# Recognizing an acidic and hydrophobic face of a DUF1987 protein

A surface that sets hydrocarbon beside charge poses two problems at once: a binder must cover the nonpolar side chains while leaving the charged ones with partners or with water. The helical site on this DUF1987 domain-containing protein from Bacteroidota was such a surface, with leucines, isoleucine and aromatic rings lying next to a cluster of glutamates.

Target sequence: MDIIILKETYDTPKVVLDKDKGIFEISGRSYPEDTAEFYIPILGWITEYVENANENTKFVFKMDYFNSSSYKPFLDILLKLSKLSAAGGNVQVEWYYKEGDWNVKEAGEEFAEIVDLSFTYKTFE

Starting minibinder, 78 residues: MTEEERERLAESARRFHIILLLLQGEENVTEAALERELEAFWRRRGLSLDGPDGGTLREIKRAVLADFRRREAARAAQ

The two are predicted to dock like this:
């Protein structure tokens, strides 16, 4: 399965999706000019991954910022992972937030209320 | 409740509303369903309309439902 590695830009996040190393990370800032265009290949990768997933999947969100247009692709990612979990996969989400950034932490909690996944919340600098 | 705490609760409710619309499809959500889900969300976090912050929660709910109605009206005008 091909690897996705996208470098962080000013308005798009770093993305690392590597099945063989077990690395699944989206980090940085997300407010792309064309949100659908940016996230289509990422969602396609995850769609393929969940069809033949690793025994354990730890998906990391480590966001400095994300705008409301990013809610749908984040939700779509989480729903695909939730289906994997429901099918018997071991799936957890690590949701990082900057110390004191209660908006990012609370957004993670709101996503967790809607999707059936285990979230772990961690701070970073 | 401080003004900062009130503002955080209001923003949290607004995000929850948007995420719920995205999950279920905006056209499939009724105002009554949004109200029930928002109140359930608060209860799971230890907040209640019958609790000490009930007045603040009712104001926030009113604002969320007003936004829902605006979105509904905008959809109907298309």
């Amino acid at each position: 399965m091909d690897i996705i590695i996208l470098k962080e830009t000013y308005d798009t996040p770093k993305v690392v999706l590597d099945k063989d190393k077990g690395i699944f990370e989206i980090s940085g800032r997300s407010y792309p000019e064309d949100t659908a265009e940016f996230y289509i290949p990422i969602l396609g990768w995850i769609t393929e991954y969940v069809e033949n997933a690793n025994e354990n999947t730890k998906f990391v969100f480590k966001m400095d910022y994300f705008n409301s247009s990013s809610y749908k692709p984040f939700l779509d990612i989480l729903l695909k992972l939730s289906k994997l979990s429901a099918a018997g996969g071991n799936v957890q989400v690590e949701w990082y937030y900057k110390e004191g950034d209660w908006n990012v932490k609370e957004a993670g909690e709101e996503f967790a209320e809607i999707v059936d996944l285990s979230f772990t919340y961690k701070t970073f600098e | 409740m401080t003004e900062e705490e009130r503002e955080r609760l209001a923003e949290s409710a607004r995000r929850f509303h948007i995420i719920l619309l995205l999950l279920q499809g905006e056209e499939n959500v009724t105002e009554a369903a949004l109200e029930r889900e928002l109140e359930a969300f608060w209860r799971r976090r230890g907040l209640s309309l019958d609790g000490p912050d009930g007045g603040t929660l009712r104001e926030i709910k009113r604002a969320v439902l007003a936004d829902f109605r605006r979105r509904e009206a905008a959809r109907a005008a298309q």

All structures were computer models, and their effects on binding were predicted, not measured.

In the starting model, binder helix 1 laid F16, I18, I19, L22 and L23 against a patch that included target Y71, L75, L79, F111 and I114. Binder R8, S12 and R15 met target E106 and E110, while helix 2 brought F41, R44 and R45 to target E109, E110 and E113. Each mutant was compared with its parent, the best design up to that point, whose finer contacts varied somewhat between models. Below, residues numbered above 60 all belong to the target, and the rest to the binder.

## The hydrophobic patch and its acidic border

I19M probably improved binding. Isoleucine and methionine both rested on target F111 and I114 from this helix 1 position, and binder L23 gained a contact with L75. The longer, unbranched side chain may have adapted more easily to the patch. This mutant became the parent.

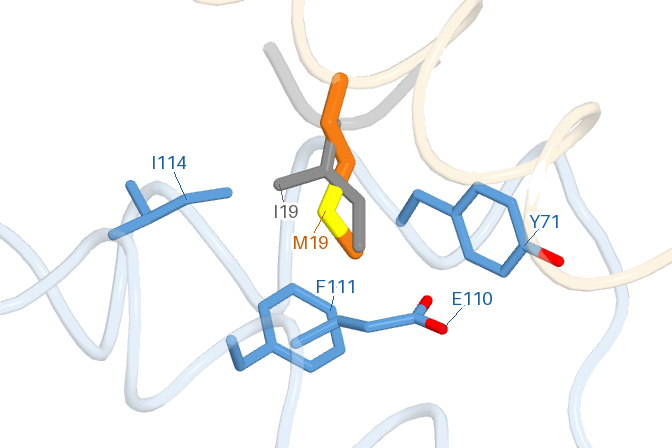
I19M beside target Y71, E110, F111 and I114, with the old side chain in gray, the new one in orange and target residues in blue. Dashes in these pictures mark polar contacts in a single prediction; the discussion ignores those that don't recur across predictions.

The R15H variant was predicted to bind far worse and was dropped. On helix 1, the arginine had lain against target Y71 and A107 while forming a salt bridge with E110. With histidine, no reliable bound arrangement emerged. Shorter and mostly uncharged, it presumably could not serve both the nonpolar surface and the carboxylate.

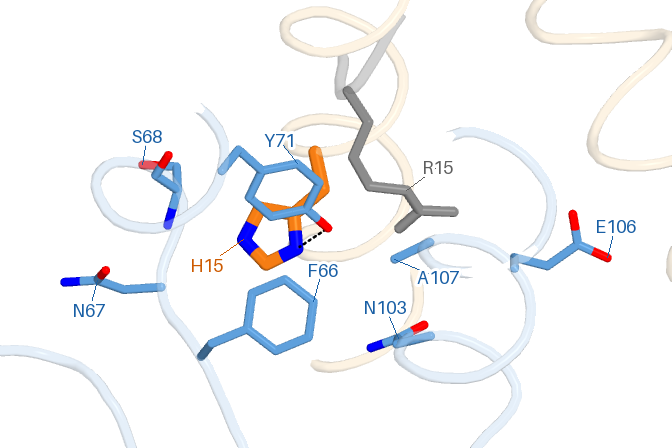
R15H with target residues including Y71, N103, E106 and A107.

## Helix 2 and the glutamates

For R44M, the computed verdict was a large loss. The arginine had only grazed target E113 in the parent, yet the mutant could not be placed on the target with confidence. Removing a positive charge near an acidic surface may have mattered, but so faint a contact did not explain the size of the effect.

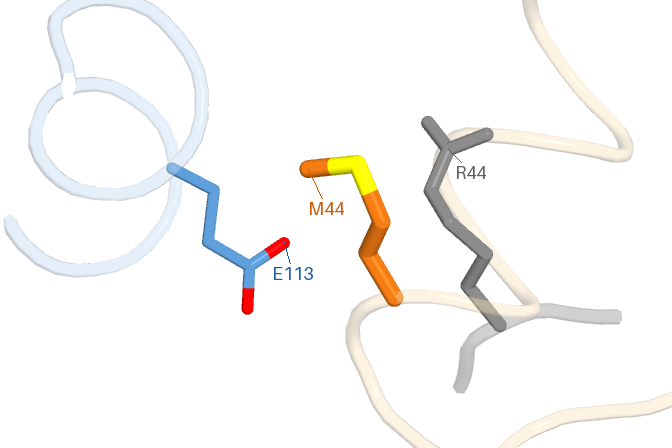
R44M near target E113.

Following F41V, the modelled complex was less stable. The phenylalanine had leaned on target E110, whereas valine merely brushed E113. Glutamate has methylene groups that a ring can cover, and valine was probably too short to do so. The parent was retained.

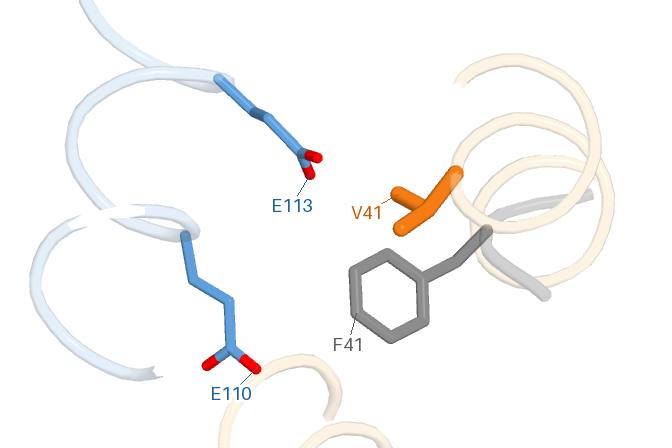
F41V with target E110 and E113.

## Along the face of helix 1

With R15F, the binder was expected to bind far worse. The arginine's packing on target Y71 and A107 and its bridge to E110 gave way to an uncertain pose. A ring could in principle have suited Y71 but offered nothing to the carboxylate. Together with histidine, it suggested that this position needed reach and charge.

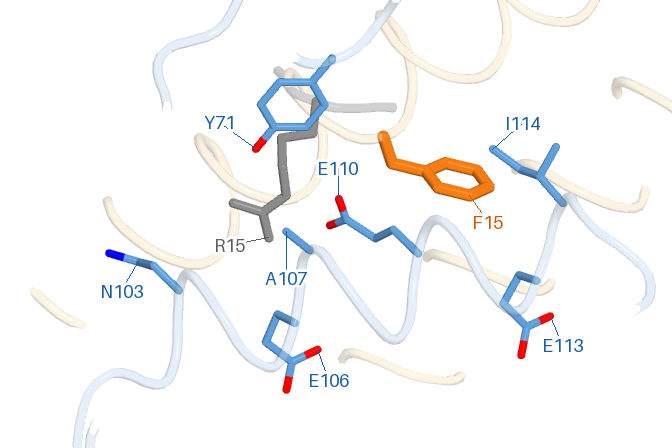
R15F with target residues including Y71, E106, A107 and E110.

S12Y probably impaired binding severely. The serine had hydrogen-bonded to target E110, and the tyrosine mutant found no convincing way to dock. Tyrosine kept a hydroxyl but carried it at the end of a rigid ring, which may have fitted poorly among the glutamates.

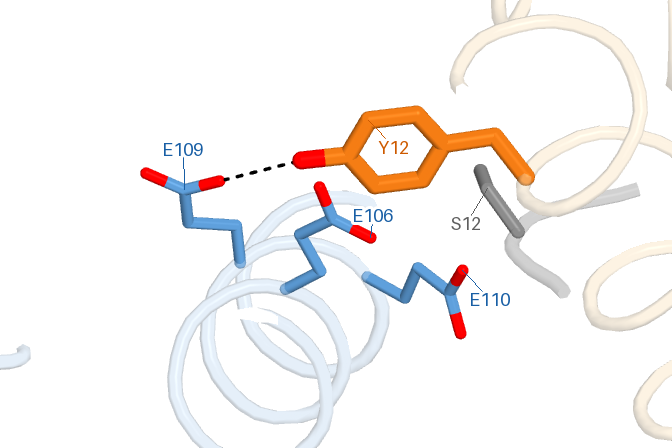
S12Y facing target E106, E109 and E110.

The L23G variant showed neither gain nor loss in predicted binding and was not adopted. Leucine had packed against target L75 and I114, while glycine only skimmed these and L79. Elsewhere, binder R15 added a bridge to E106 and left A107, and both R15 and F16 settled against E110. Either the leucine contributed little or these adjustments compensated for it.

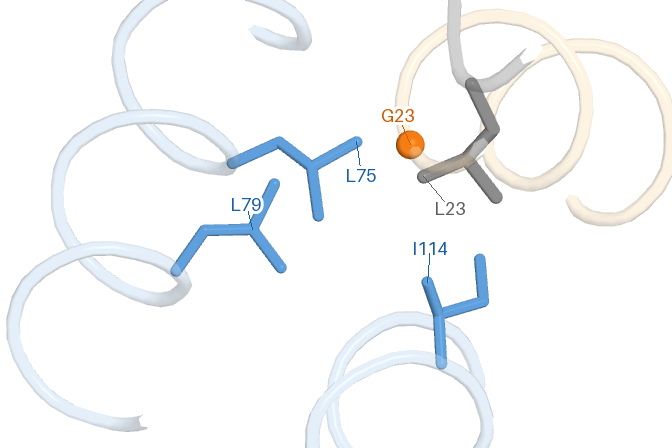
L23G with target L75, L79 and I114.

M19F was assessed as a gain in computed binding and became the parent. The ring kept methionine's contacts with target F111 and I114 and added L75 and E110, so broader coverage was a plausible cause. Binder E11 and R15 formed hydrogen bonds to Y71 and N103, respectively, although L22 lost touch with Y71 and F41 with E110.

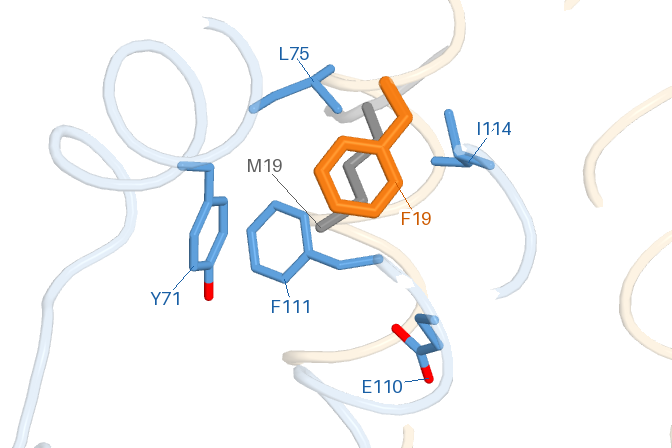
M19F among target Y71, L75, E110, F111 and I114.

After R8I, the complex was predicted to be much less stable. Near the start of helix 1, the arginine had rested on target W102 and paired with E106. The isoleucine mutant had no dependable pose. Its short hydrocarbon might have suited a tryptophan neighbour, but it could not replace the ion pair.

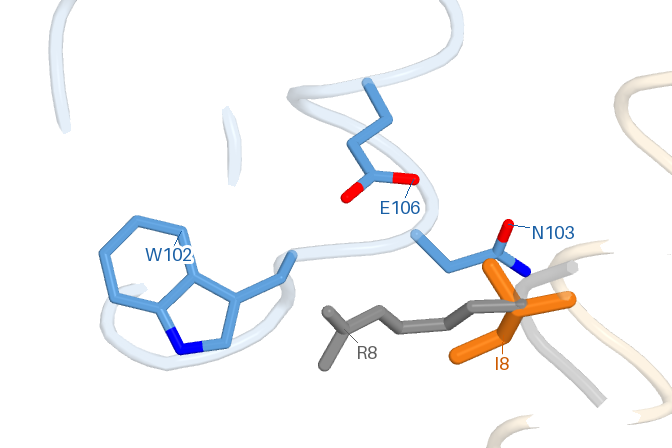
R8I near target W102, N103 and E106.

When S12R was made, the binder was expected to bind better. Serine's hydrogen bond to target E110 was exchanged for salt bridges to both E106 and E110, with packing against E106. Unlike tyrosine, arginine was flexible and oppositely charged to its surroundings, which likely explained the difference. Binder L22 regained Y71 as E11 lost its bond there, and the replacement was carried forward.

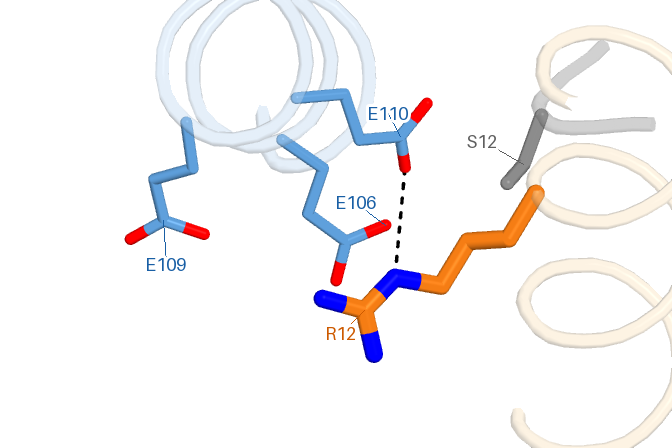
S12R facing target E106, E109 and E110.

R12G and F19I together probably made little difference to binding. Glycine gave up the bridges to target E106 and E110, and isoleucine kept E110 and F111 but lost the ring's contacts with Y71 and I114. Binder F16 picked up E110, while R15 lost its bond to N103. These mostly diminished contacts did not account for an even result at two positions that had earlier yielded gains. The parent stayed.

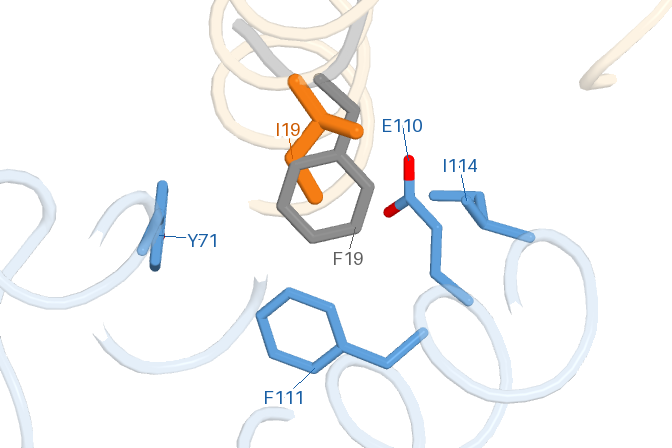
F19I with target Y71, E110, F111 and I114.

## Packing and charge across the two contact helices

The I18V/R45S variant bound worse in the prediction and was set aside. On helix 1, valine still met target Y71, as isoleucine had. On helix 2, serine lost the arginine's bridge to E113 and made no lasting contact. The missing ion pair was the more visible change, but neither replacement was tested alone.

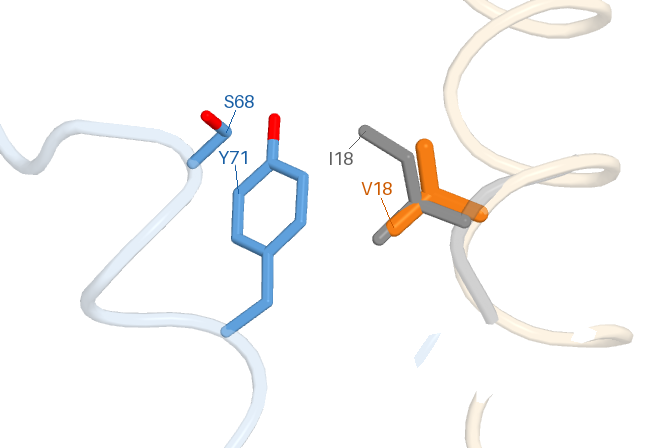
I18V beside target S68 and Y71.

For F19M with L23A, the computed verdict was a gain, and the pair entered the parent. Methionine retained the ring's contacts with target Y71, E110, F111 and I114 and added L75 and A107. Alanine touched L75, where the parent's leucine had touched I114. Binder R12 also reached E109, F16 met I114 and R44 lay against E113, while R8 left W102 and I18 left Y71.

Methionine had earlier been outdone by phenylalanine, so its value apparently depended on context. A smaller neighbour one helical turn away may have let it settle more fully, although R12 had also arrived since that comparison, and neither replacement could be credited alone.

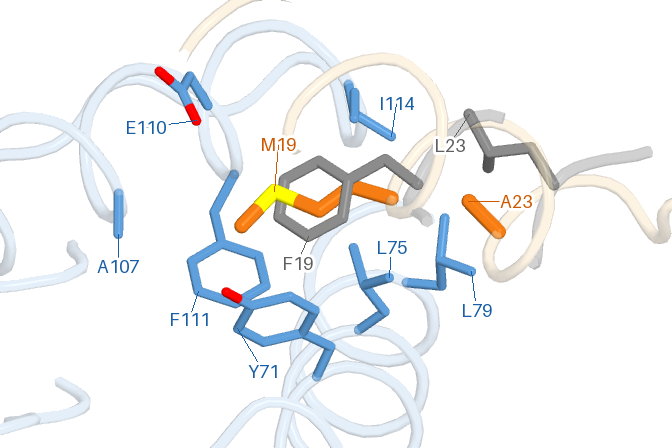
F19M and L23A with target Y71, L75, L79, A107, E110, F111 and I114.

Following R8S, the modelled complex was far less stable. Serine made no persistent contact where arginine had bridged to target E106. Binder R12 lost E109, R15 lost A107 and L22 lost Y71, against a new hydrogen bond from R15 to Y71 and contact between A23 and L79. Since R8 no longer packed on W102 in this parent, the result pointed to its charge and reach as a way of holding the helix in position.

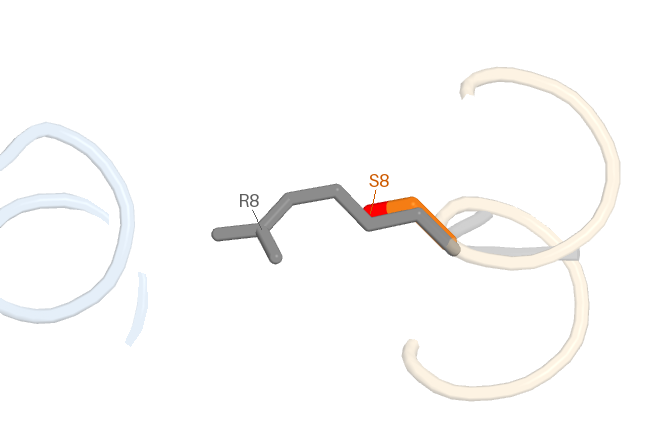
R8S, with the old binder laid onto the new pose and no target residue near enough to be drawn.

## Helix 3 and the flanks of the helix 1 contact

With T56F, the binder was expected to bind about equally well. Neither side chain engaged the target steadily from this helix 3 position, so the added ring apparently had nothing there to cover. Binder L22 lost its contact with target L75 without evident cost. The parent was unchanged.

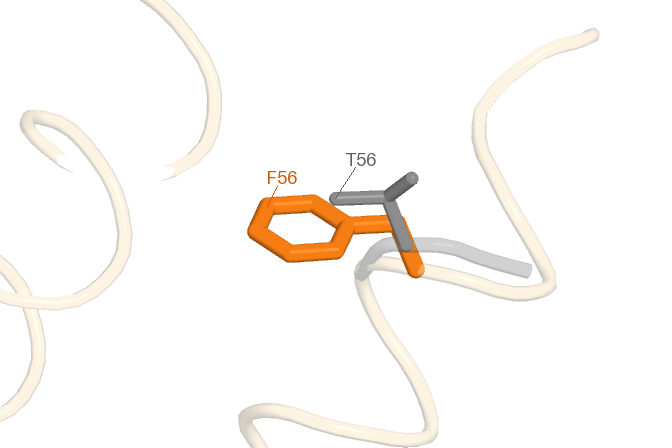
T56F, with no target residue near enough to be drawn.

R8Q combined with L22F probably weakened binding greatly. In the parent, R8 had bridged to target E106 and L22 had nestled against Y71, K72 and L75, but the mutant's placement was unreliable. Glutamine's lack of charge fitted the earlier losses at position 8. The ring at 22 might also have crowded its neighbours, though its effect could not be separated.

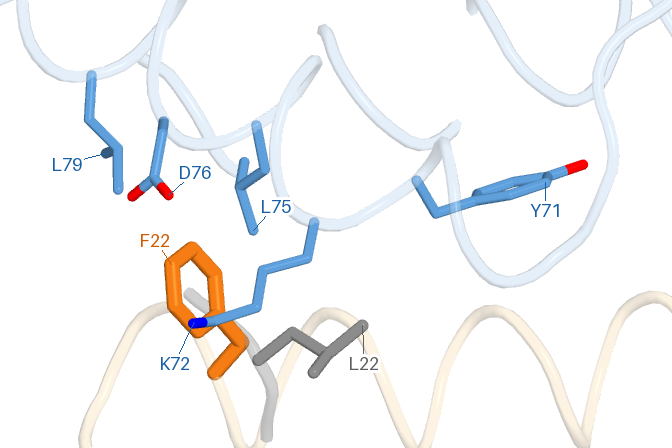
L22F with target Y71, K72, L75, D76 and L79.

The G55P variant brought no appreciable change in predicted binding and was not kept. Proline restricts the backbone far more than glycine, but neither residue made regular contact with the target, and any local change in helix 3 seemed not to reach the interface.

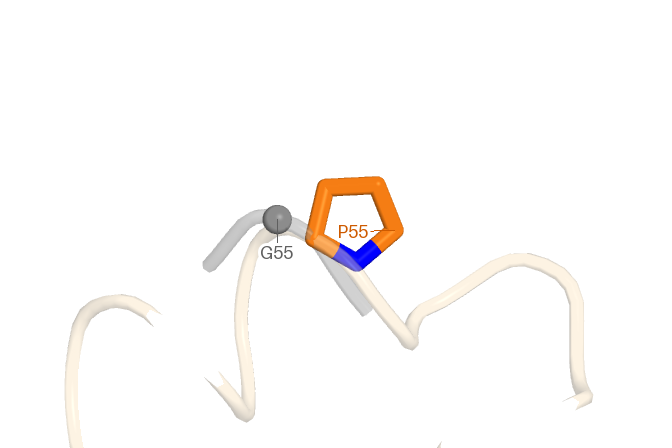
G55P, with no target residue close enough to be shown.

R8M with R12P was judged a large loss in computed binding. The two arginines had between them bridged to target E106, E109 and E110, and the mutant yielded no trustworthy complex. Both charges were gone, and proline, lacking a backbone NH, may also have distorted helix 1. The blame could not be divided between the replacements.

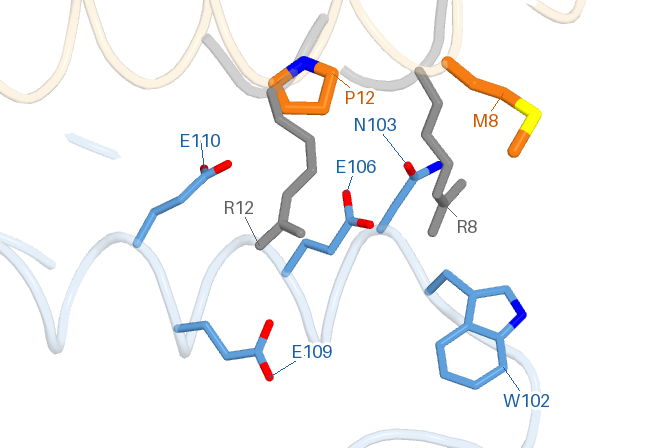
R8M and R12P with target W102, N103, E106, E109 and E110.

## The resulting interface

The best design was the parent established by F19M and L23A. It differed from the start by S12R, I19M and L23A, was predicted to bind far better, and had a confidently modelled interface.

Final sequence: MTEEERERLAERARRFHIMLLLAQGEENVTEAALERELEAFWRRRGLSLDGPDGGTLREIKRAVLADFRRREAARAAQ

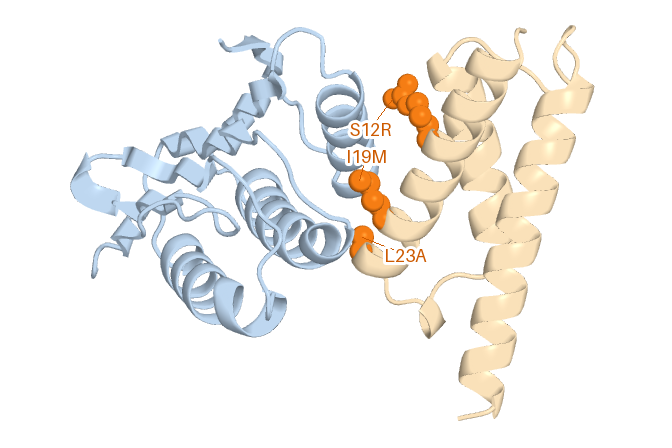
The whole final complex, with the target in pale blue, the binder in pale orange and side chains that differ from the start as orange spheres.

## What this target asked of a binder

The predictions favored long, positively charged side chains along the glutamates. Binder R8 paired with target E106, and every mutant lacking it fared far worse. R15 joined packing on Y71 and A107 to a bridge with E110, and neither ring tried could stand in for it. R12 reached E106, E109 and E110 and improved on serine, although glycine was tolerated there alongside F19I. On helix 2, the models favored keeping the large ring of F41 and the charges of R44 and R45 near E113, with the evidence for R45 coming only from a double mutant.

Over the hydrophobic patch, the predictions favored a sizeable nonpolar residue at binder position 19, flanked by F16 on target I114 and L22 on Y71, K72 and L75. Phenylalanine or methionine served at 19, the best combination being methionine with alanine at 23, where bulk appeared unnecessary. The changes to avoid were removing the arginines at 8, 15 or 44, shrinking F41, and placing tyrosine, or possibly proline, at 12. The replacements tried in helix 3, away from the target, offered no predicted benefit.